Designing a minibinder against a YdaS family protein

How does a helical binder grip a surface that mixes oily side chains, polar groups and bare backbone? The site on this YdaS family helix-turn-helix protein from Curvibacter offers tryptophans to pack against, alongside glycines, an asparagine and charged residues whose hydrogen bonds to water need replacing if they are buried. All structures and binding effects here are computed, not measured, and may be mistaken.

The target sequence is: MNILDTAIQAEGGVGNLAKALGIGQSNVSNWRGRGIPRGWQTVLLDRYGPNKTQAADGKKRRARTQQTIGA

The 90-residue starting binder is: SIYEPYVRLMASFLAEAIGVDEEAVRRELLRRVEAAMRQGLSPADGFAAAASESLREVAPRIEDPELRRSVSEQGRGMIAYARGKIRAAQ

The binder meets the target mainly through helices 1 and 4. Each mutant is made from, and compared with, the best design so far, called the incumbent.

1. Would the E73D, A80R mutant outcompete the starting design? Plausibly yes, by prediction, and it becomes the incumbent. On helix 4, Glu73 hydrogen-bonds to the target's Asn27. The shorter Asp73 keeps that bond, adds one to the backbone of Gly24 and rests against Ile23. Arg80 reaches the target's Gly22 backbone, where Ala80 has no lasting contact. This mutant cannot separate the two contributions.

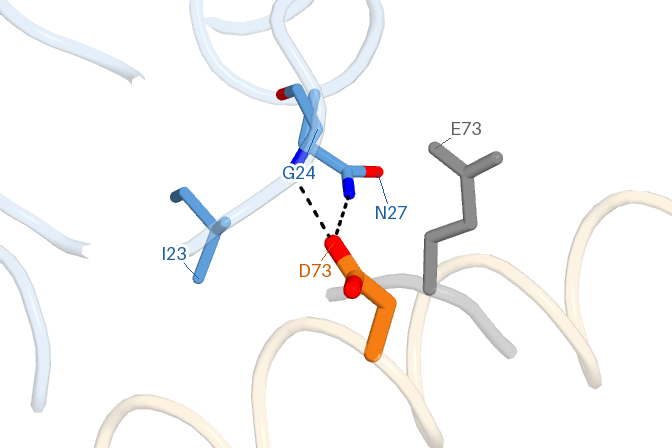
E73D beside the target's Ile23, Gly24 and Asn27, with the old side chain gray, the new one orange and target residues blue. In every panel, a dashed line is a polar contact in that particular model; a bond that most other predictions lack is treated as absent in the text.

2. Is S52T predicted to strengthen or weaken binding? Neither, and the incumbent stays. Serine and threonine alike make no steady target contact from this spot on helix 3, so the extra methyl group presumably goes unnoticed.

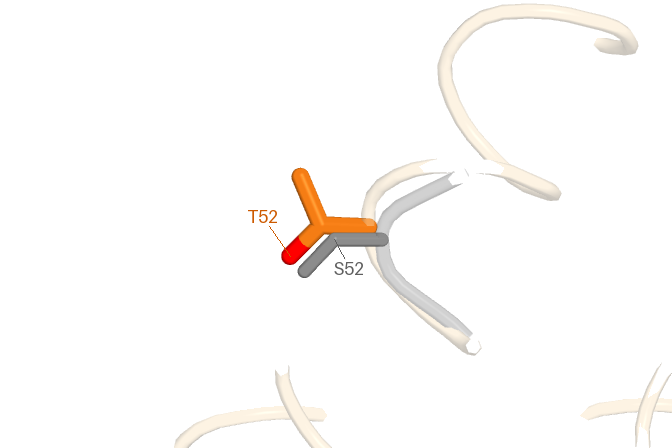
S52T, with no target residue near enough to draw.

3. Could P5Q and K85L give the binder a tighter hold? No, the predicted hold is looser, and both are dropped. Pro5 on helix 1 lies against Gly70 near the target's end, and Lys85 on helix 4 grazes the target's Asp46. Neither replacement keeps a contact. Losing the proline's packing or the positive charge near an acid could be responsible.

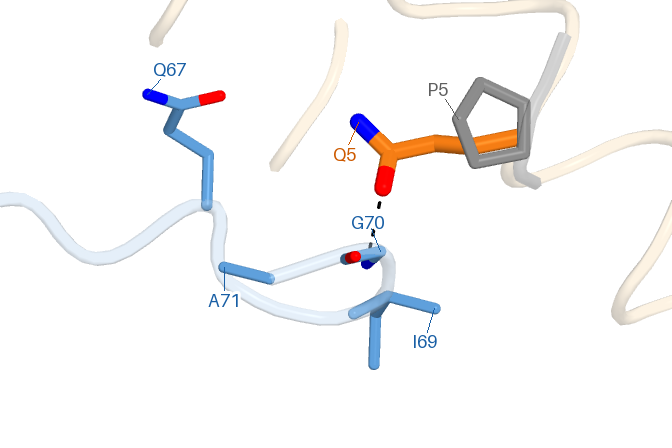
P5Q near the target's Gln67, Ile69, Gly70 and Ala71.

4. Should the E16D, D73K, G77S mutant bind worse than the incumbent? Yes, far worse in the model, which cannot place it reliably. Shortening Glu16 on helix 1 may put the target's Arg38 backbone out of reach. Lys73 reverses the charge of a well-connected aspartate, and Ser77 adds bulk where glycine skims the target's Leu21, Gly22, Ile23 and Trp40. Any of these could do the damage.

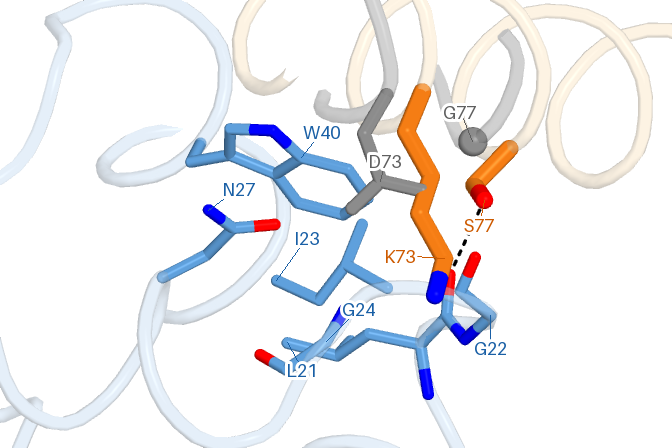
G77S and D73K beside the target's Leu21 to Gly24, Asn27 and Trp40.

5. Do L9V, S54V and P60A give the target a stronger partner? Yes, a stronger one is predicted, and all three carry forward. Val9 on helix 1 keeps leucine's packing against the target's Gly39 and Thr42 but gives up Val43, while the binder's Gln74 gains a hydrogen bond to the target's Asn27. Positions 54 and 60 on helix 3 have no steady target contact before or after. Removing a proline might stabilize that helix, but no single change can be credited.

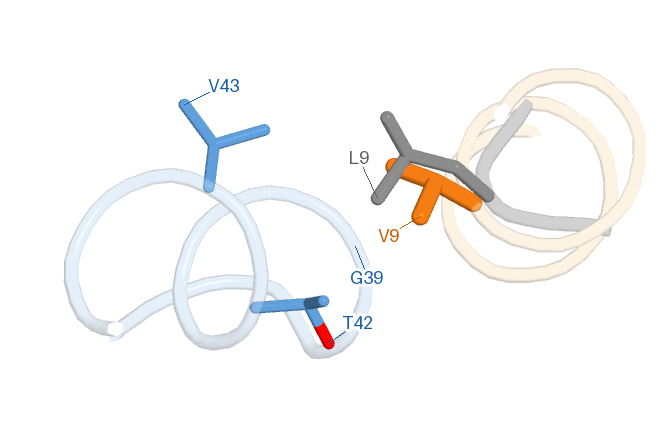
L9V against the target's Gly39, Thr42 and Val43.

6. Would F13Y, S70E and R80E leave the binder binding any differently? Yes, it is predicted to bind much more weakly. Tyr13 on helix 1 still covers the target's Pro37 and Trp40. Position 70 on helix 4 trades serine's hydrogen bond to the target's Asn27 for a salt bridge with Arg34. Glu80 loses the target's Gly22, and Asp73 comes off its Ile23. The new salt bridge apparently cannot make up for the rest.

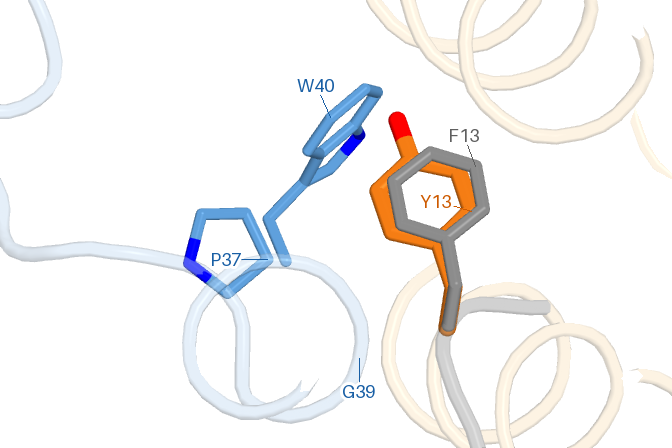
F13Y beside the target's Pro37, Gly39 and Trp40.

7. Would the F13L, S70A, Q74E mutant outcompete the incumbent? No, it is expected to lose by a wide margin. Leu13 keeps the target's Pro37 but not Trp40, and Ala70 touches Arg34 instead of bonding to Asn27. On helix 4, Gln74 hydrogen-bonds to the target's Asn27 and Trp31 and packs against both and Trp40. Glu74, lacking the amide's hydrogen donor, keeps only a backbone bond to Trp40 and now touches Pro37. The binder shifts, stripping Asp73 of its contacts. Although Tyr81 gains packing on the target's Leu21 and Trp40, Lys85 ends up near its like-charged Arg47.

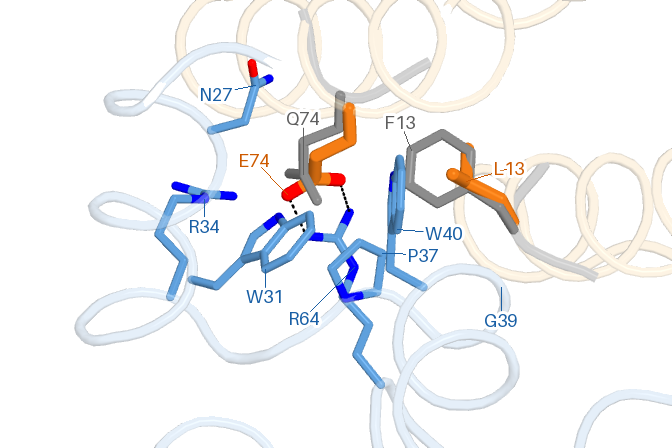
Q74E and F13L near the target's Asn27, Trp31, Pro37 and Trp40, with the old binder laid onto the new pose.

8. Is M78I predicted to strengthen or weaken binding? It is predicted to strengthen it, making this the new incumbent. Met78 on helix 4 touches the target's Gly39 and Trp40, whereas isoleucine touches only Trp40. The contacts alone do not explain the gain. Perhaps a compact, branched side chain gives up less freedom on settling against the ring.

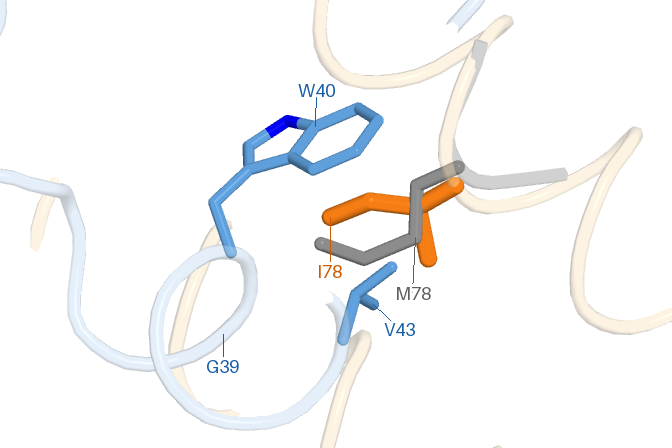
M78I beside the target's Gly39, Trp40 and Val43.

9. Could F13M and D73S tighten the hold? No, the modelled hold is far looser, with no dependable binding arrangement. Methionine lacks the flat ring that Phe13 lays on the target's Pro37 and Trp40. Serine may be unable to span the target's Gly24 and Asn27 as the aspartate's carboxylate does.

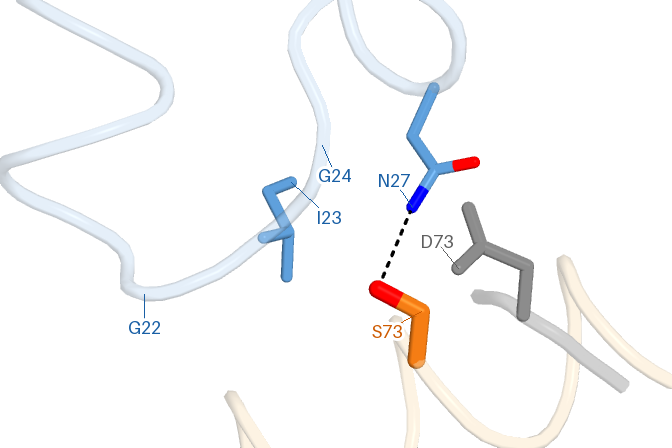
D73S near the target's Gly22, Ile23, Gly24 and Asn27.

10. Should the F13E, E16W, I78F mutant bind worse than the incumbent? Yes, it is predicted to be far worse, and its position on the target is uncertain. Glu13 brings charge to the target's nonpolar Pro37 and Trp40, Trp16 removes the carboxylate that bonds to its Arg38 backbone, and Phe78 may crowd its Trp40. Their separate costs are unknown.

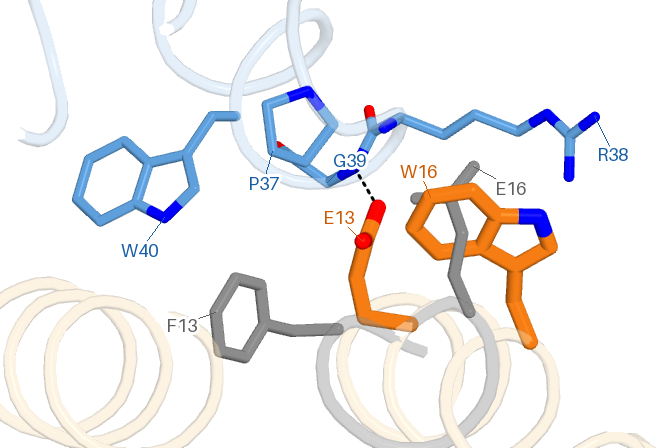
F13E and E16W beside the target's Pro37, Arg38, Gly39 and Trp40.

11. Does I78V give the target a stronger partner? No, an equivalent one by prediction, so Ile78 stays. Valine still rests on the target's Trp40, suggesting that a small branched side chain suffices and isoleucine's extra carbon adds little.

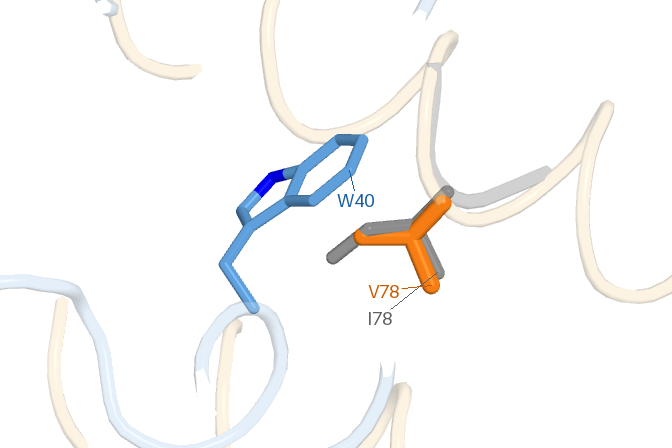
I78V against the target's Trp40.

12. Would R80A leave the binder binding any differently? Essentially not, in the model, and the incumbent keeps its arginine. The hydrogen bond to the target's Gly22 backbone disappears at no evident cost. This points to E73D as the likelier source of the first mutant's gain.

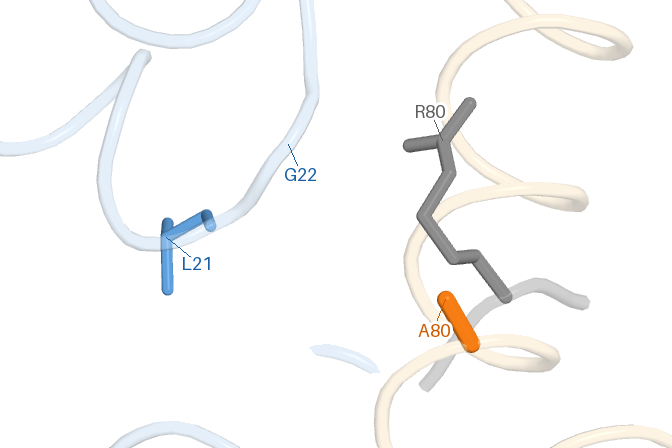
R80A near the target's Leu21 and Gly22.

13. Would the F13L, Q74M, Y81G mutant outcompete the incumbent? No, it is predicted to lose badly, with no trustworthy placement. Leu13 removes the ring against the target's Pro37 and Trp40, and Met74 cannot reproduce glutamine's bonds to Asn27 and Trp31. On helix 4, Gly81 discards a tyrosine that packs on the target's Val43 and hydrogen-bonds to Asp46. The blame cannot be divided.

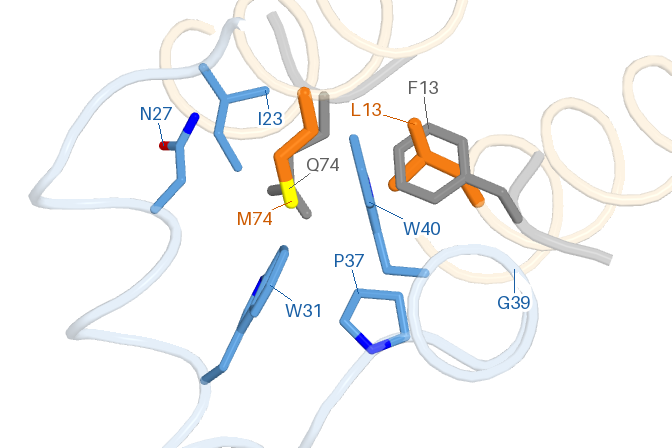
Q74M and F13L among the target's Asn27, Trp31, Pro37 and Trp40.

14. Are V9N and Y81N predicted to strengthen or weaken binding? They are predicted to weaken it greatly, leaving the binder's placement unresolved. Val9 covers the target's Gly39 and Thr42, and Tyr81 its neighboring Val43. Small polar amides probably cover this patch poorly, and Asn81 may fall short of the target's Asp46.

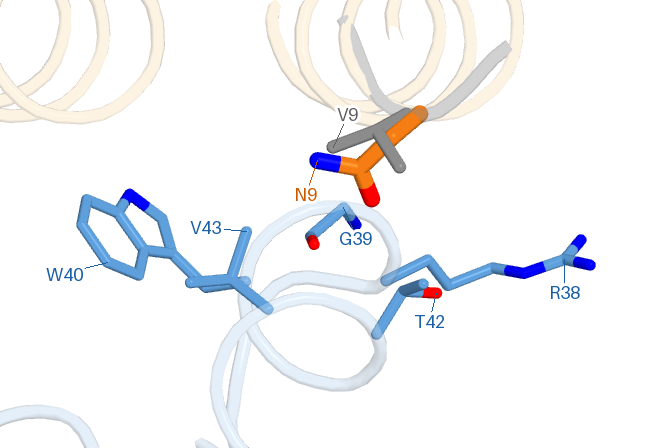
V9N near the target's Gly39, Thr42 and Val43, with the mutant laid onto the earlier design's pose.

15. Could D73P give a tighter hold? No, a far looser one is predicted. Proline merely brushes the target's Gly22, Ile23 and Asn27, forfeiting the aspartate's bonds to Gly24 and Asn27. The binder's Gln74 also loses its bond to Asn27, though Lys85 gains a salt bridge with the target's Asp46. This lone change shows that position 73 matters, but proline may also distort helix 4.

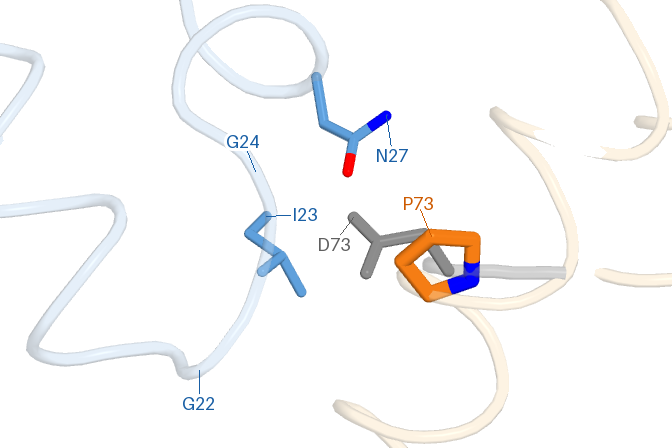
D73P beside the target's Gly22, Ile23, Gly24 and Asn27.

16. Should the E34R, E63R, R80A mutant bind worse than the incumbent? No, about the same is expected, and the incumbent stays. The binder's positions 34, on helix 2, and 63, in a loop, make no steady target contact with either charge. The bond from Arg80 to the target's Gly22 again looks dispensable.

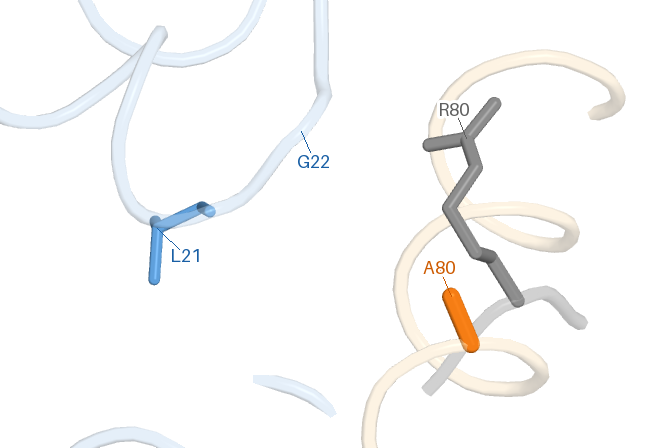
R80A beside the target's Leu21 and Gly22.

17. Do E16P, Q74W and Y81H give the target a stronger partner? No, the prediction is a much weaker one that the model cannot position with confidence. Pro16 removes the group that bonds to the target's Arg38 backbone and may kink helix 1. Trp74 is probably too bulky for glutamine's place among the target's Asn27, Trp31 and Trp40, while His81 may not bridge Val43 and Asp46.

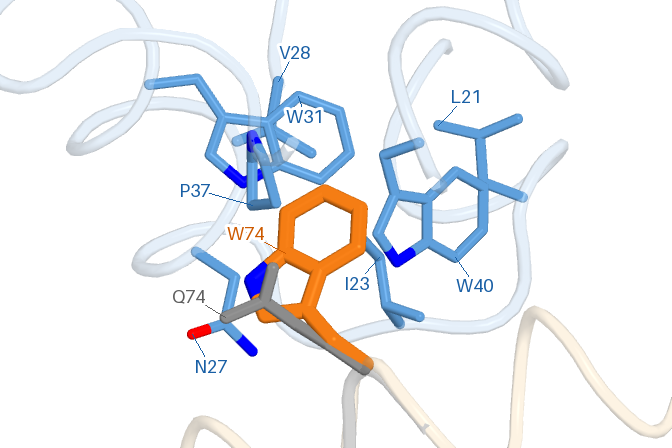
Q74W among the target's Asn27, Trp31 and Trp40, with the mutant laid onto the earlier design's pose.

The best design is mutant 8, which carries L9V, S54V, P60A, E73D, M78I and A80R. It has a confidently modelled interface and is predicted to bind far better than the start.

Its sequence is: SIYEPYVRVMASFLAEAIGVDEEAVRRELLRRVEAAMRQGLSPADGFAAAASEVLREVAARIEDPELRRSVSDQGRGIIRYARGKIRAAQ

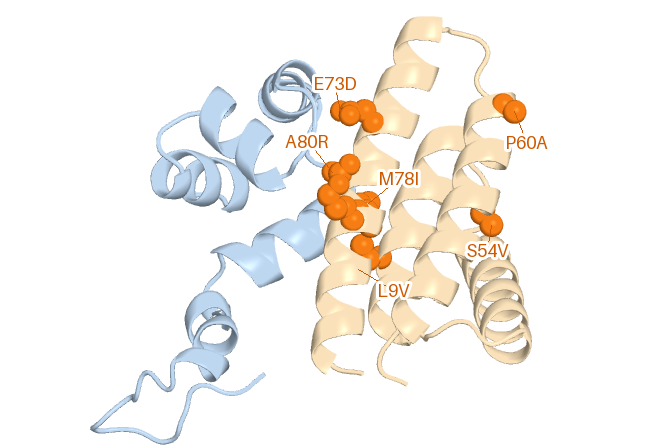
The final complex, with the target pale blue, the binder pale orange and side chains that differ from the start as orange spheres.

What, then, does this target want? The predictions favor a nonpolar core with well-fitted polar contacts beside it. The binder's Phe13 and a branched isoleucine or valine at 78 pack on the target's Trp40, Val9 covers Gly39 and Thr42, and Tyr81 spans Val43 and Asp46. A short acid at 73 engages the target's Gly24 backbone and Asn27, joined at Asn27 by the binder's Ser70 and Gln74, the latter also bonding to Trp31. The binder's Glu16 and Glu22 hold the target's Arg38 by backbone and side chain, respectively.

The evidence is most direct at binder positions 73 and 78, while 34, 52, 63 and 80 look tolerant. The predictions argue against proline at 73 and, on the evidence of combined changes only, against replacing Phe13, Glu16, Gln74 or Tyr81, or putting a polar side chain at 9.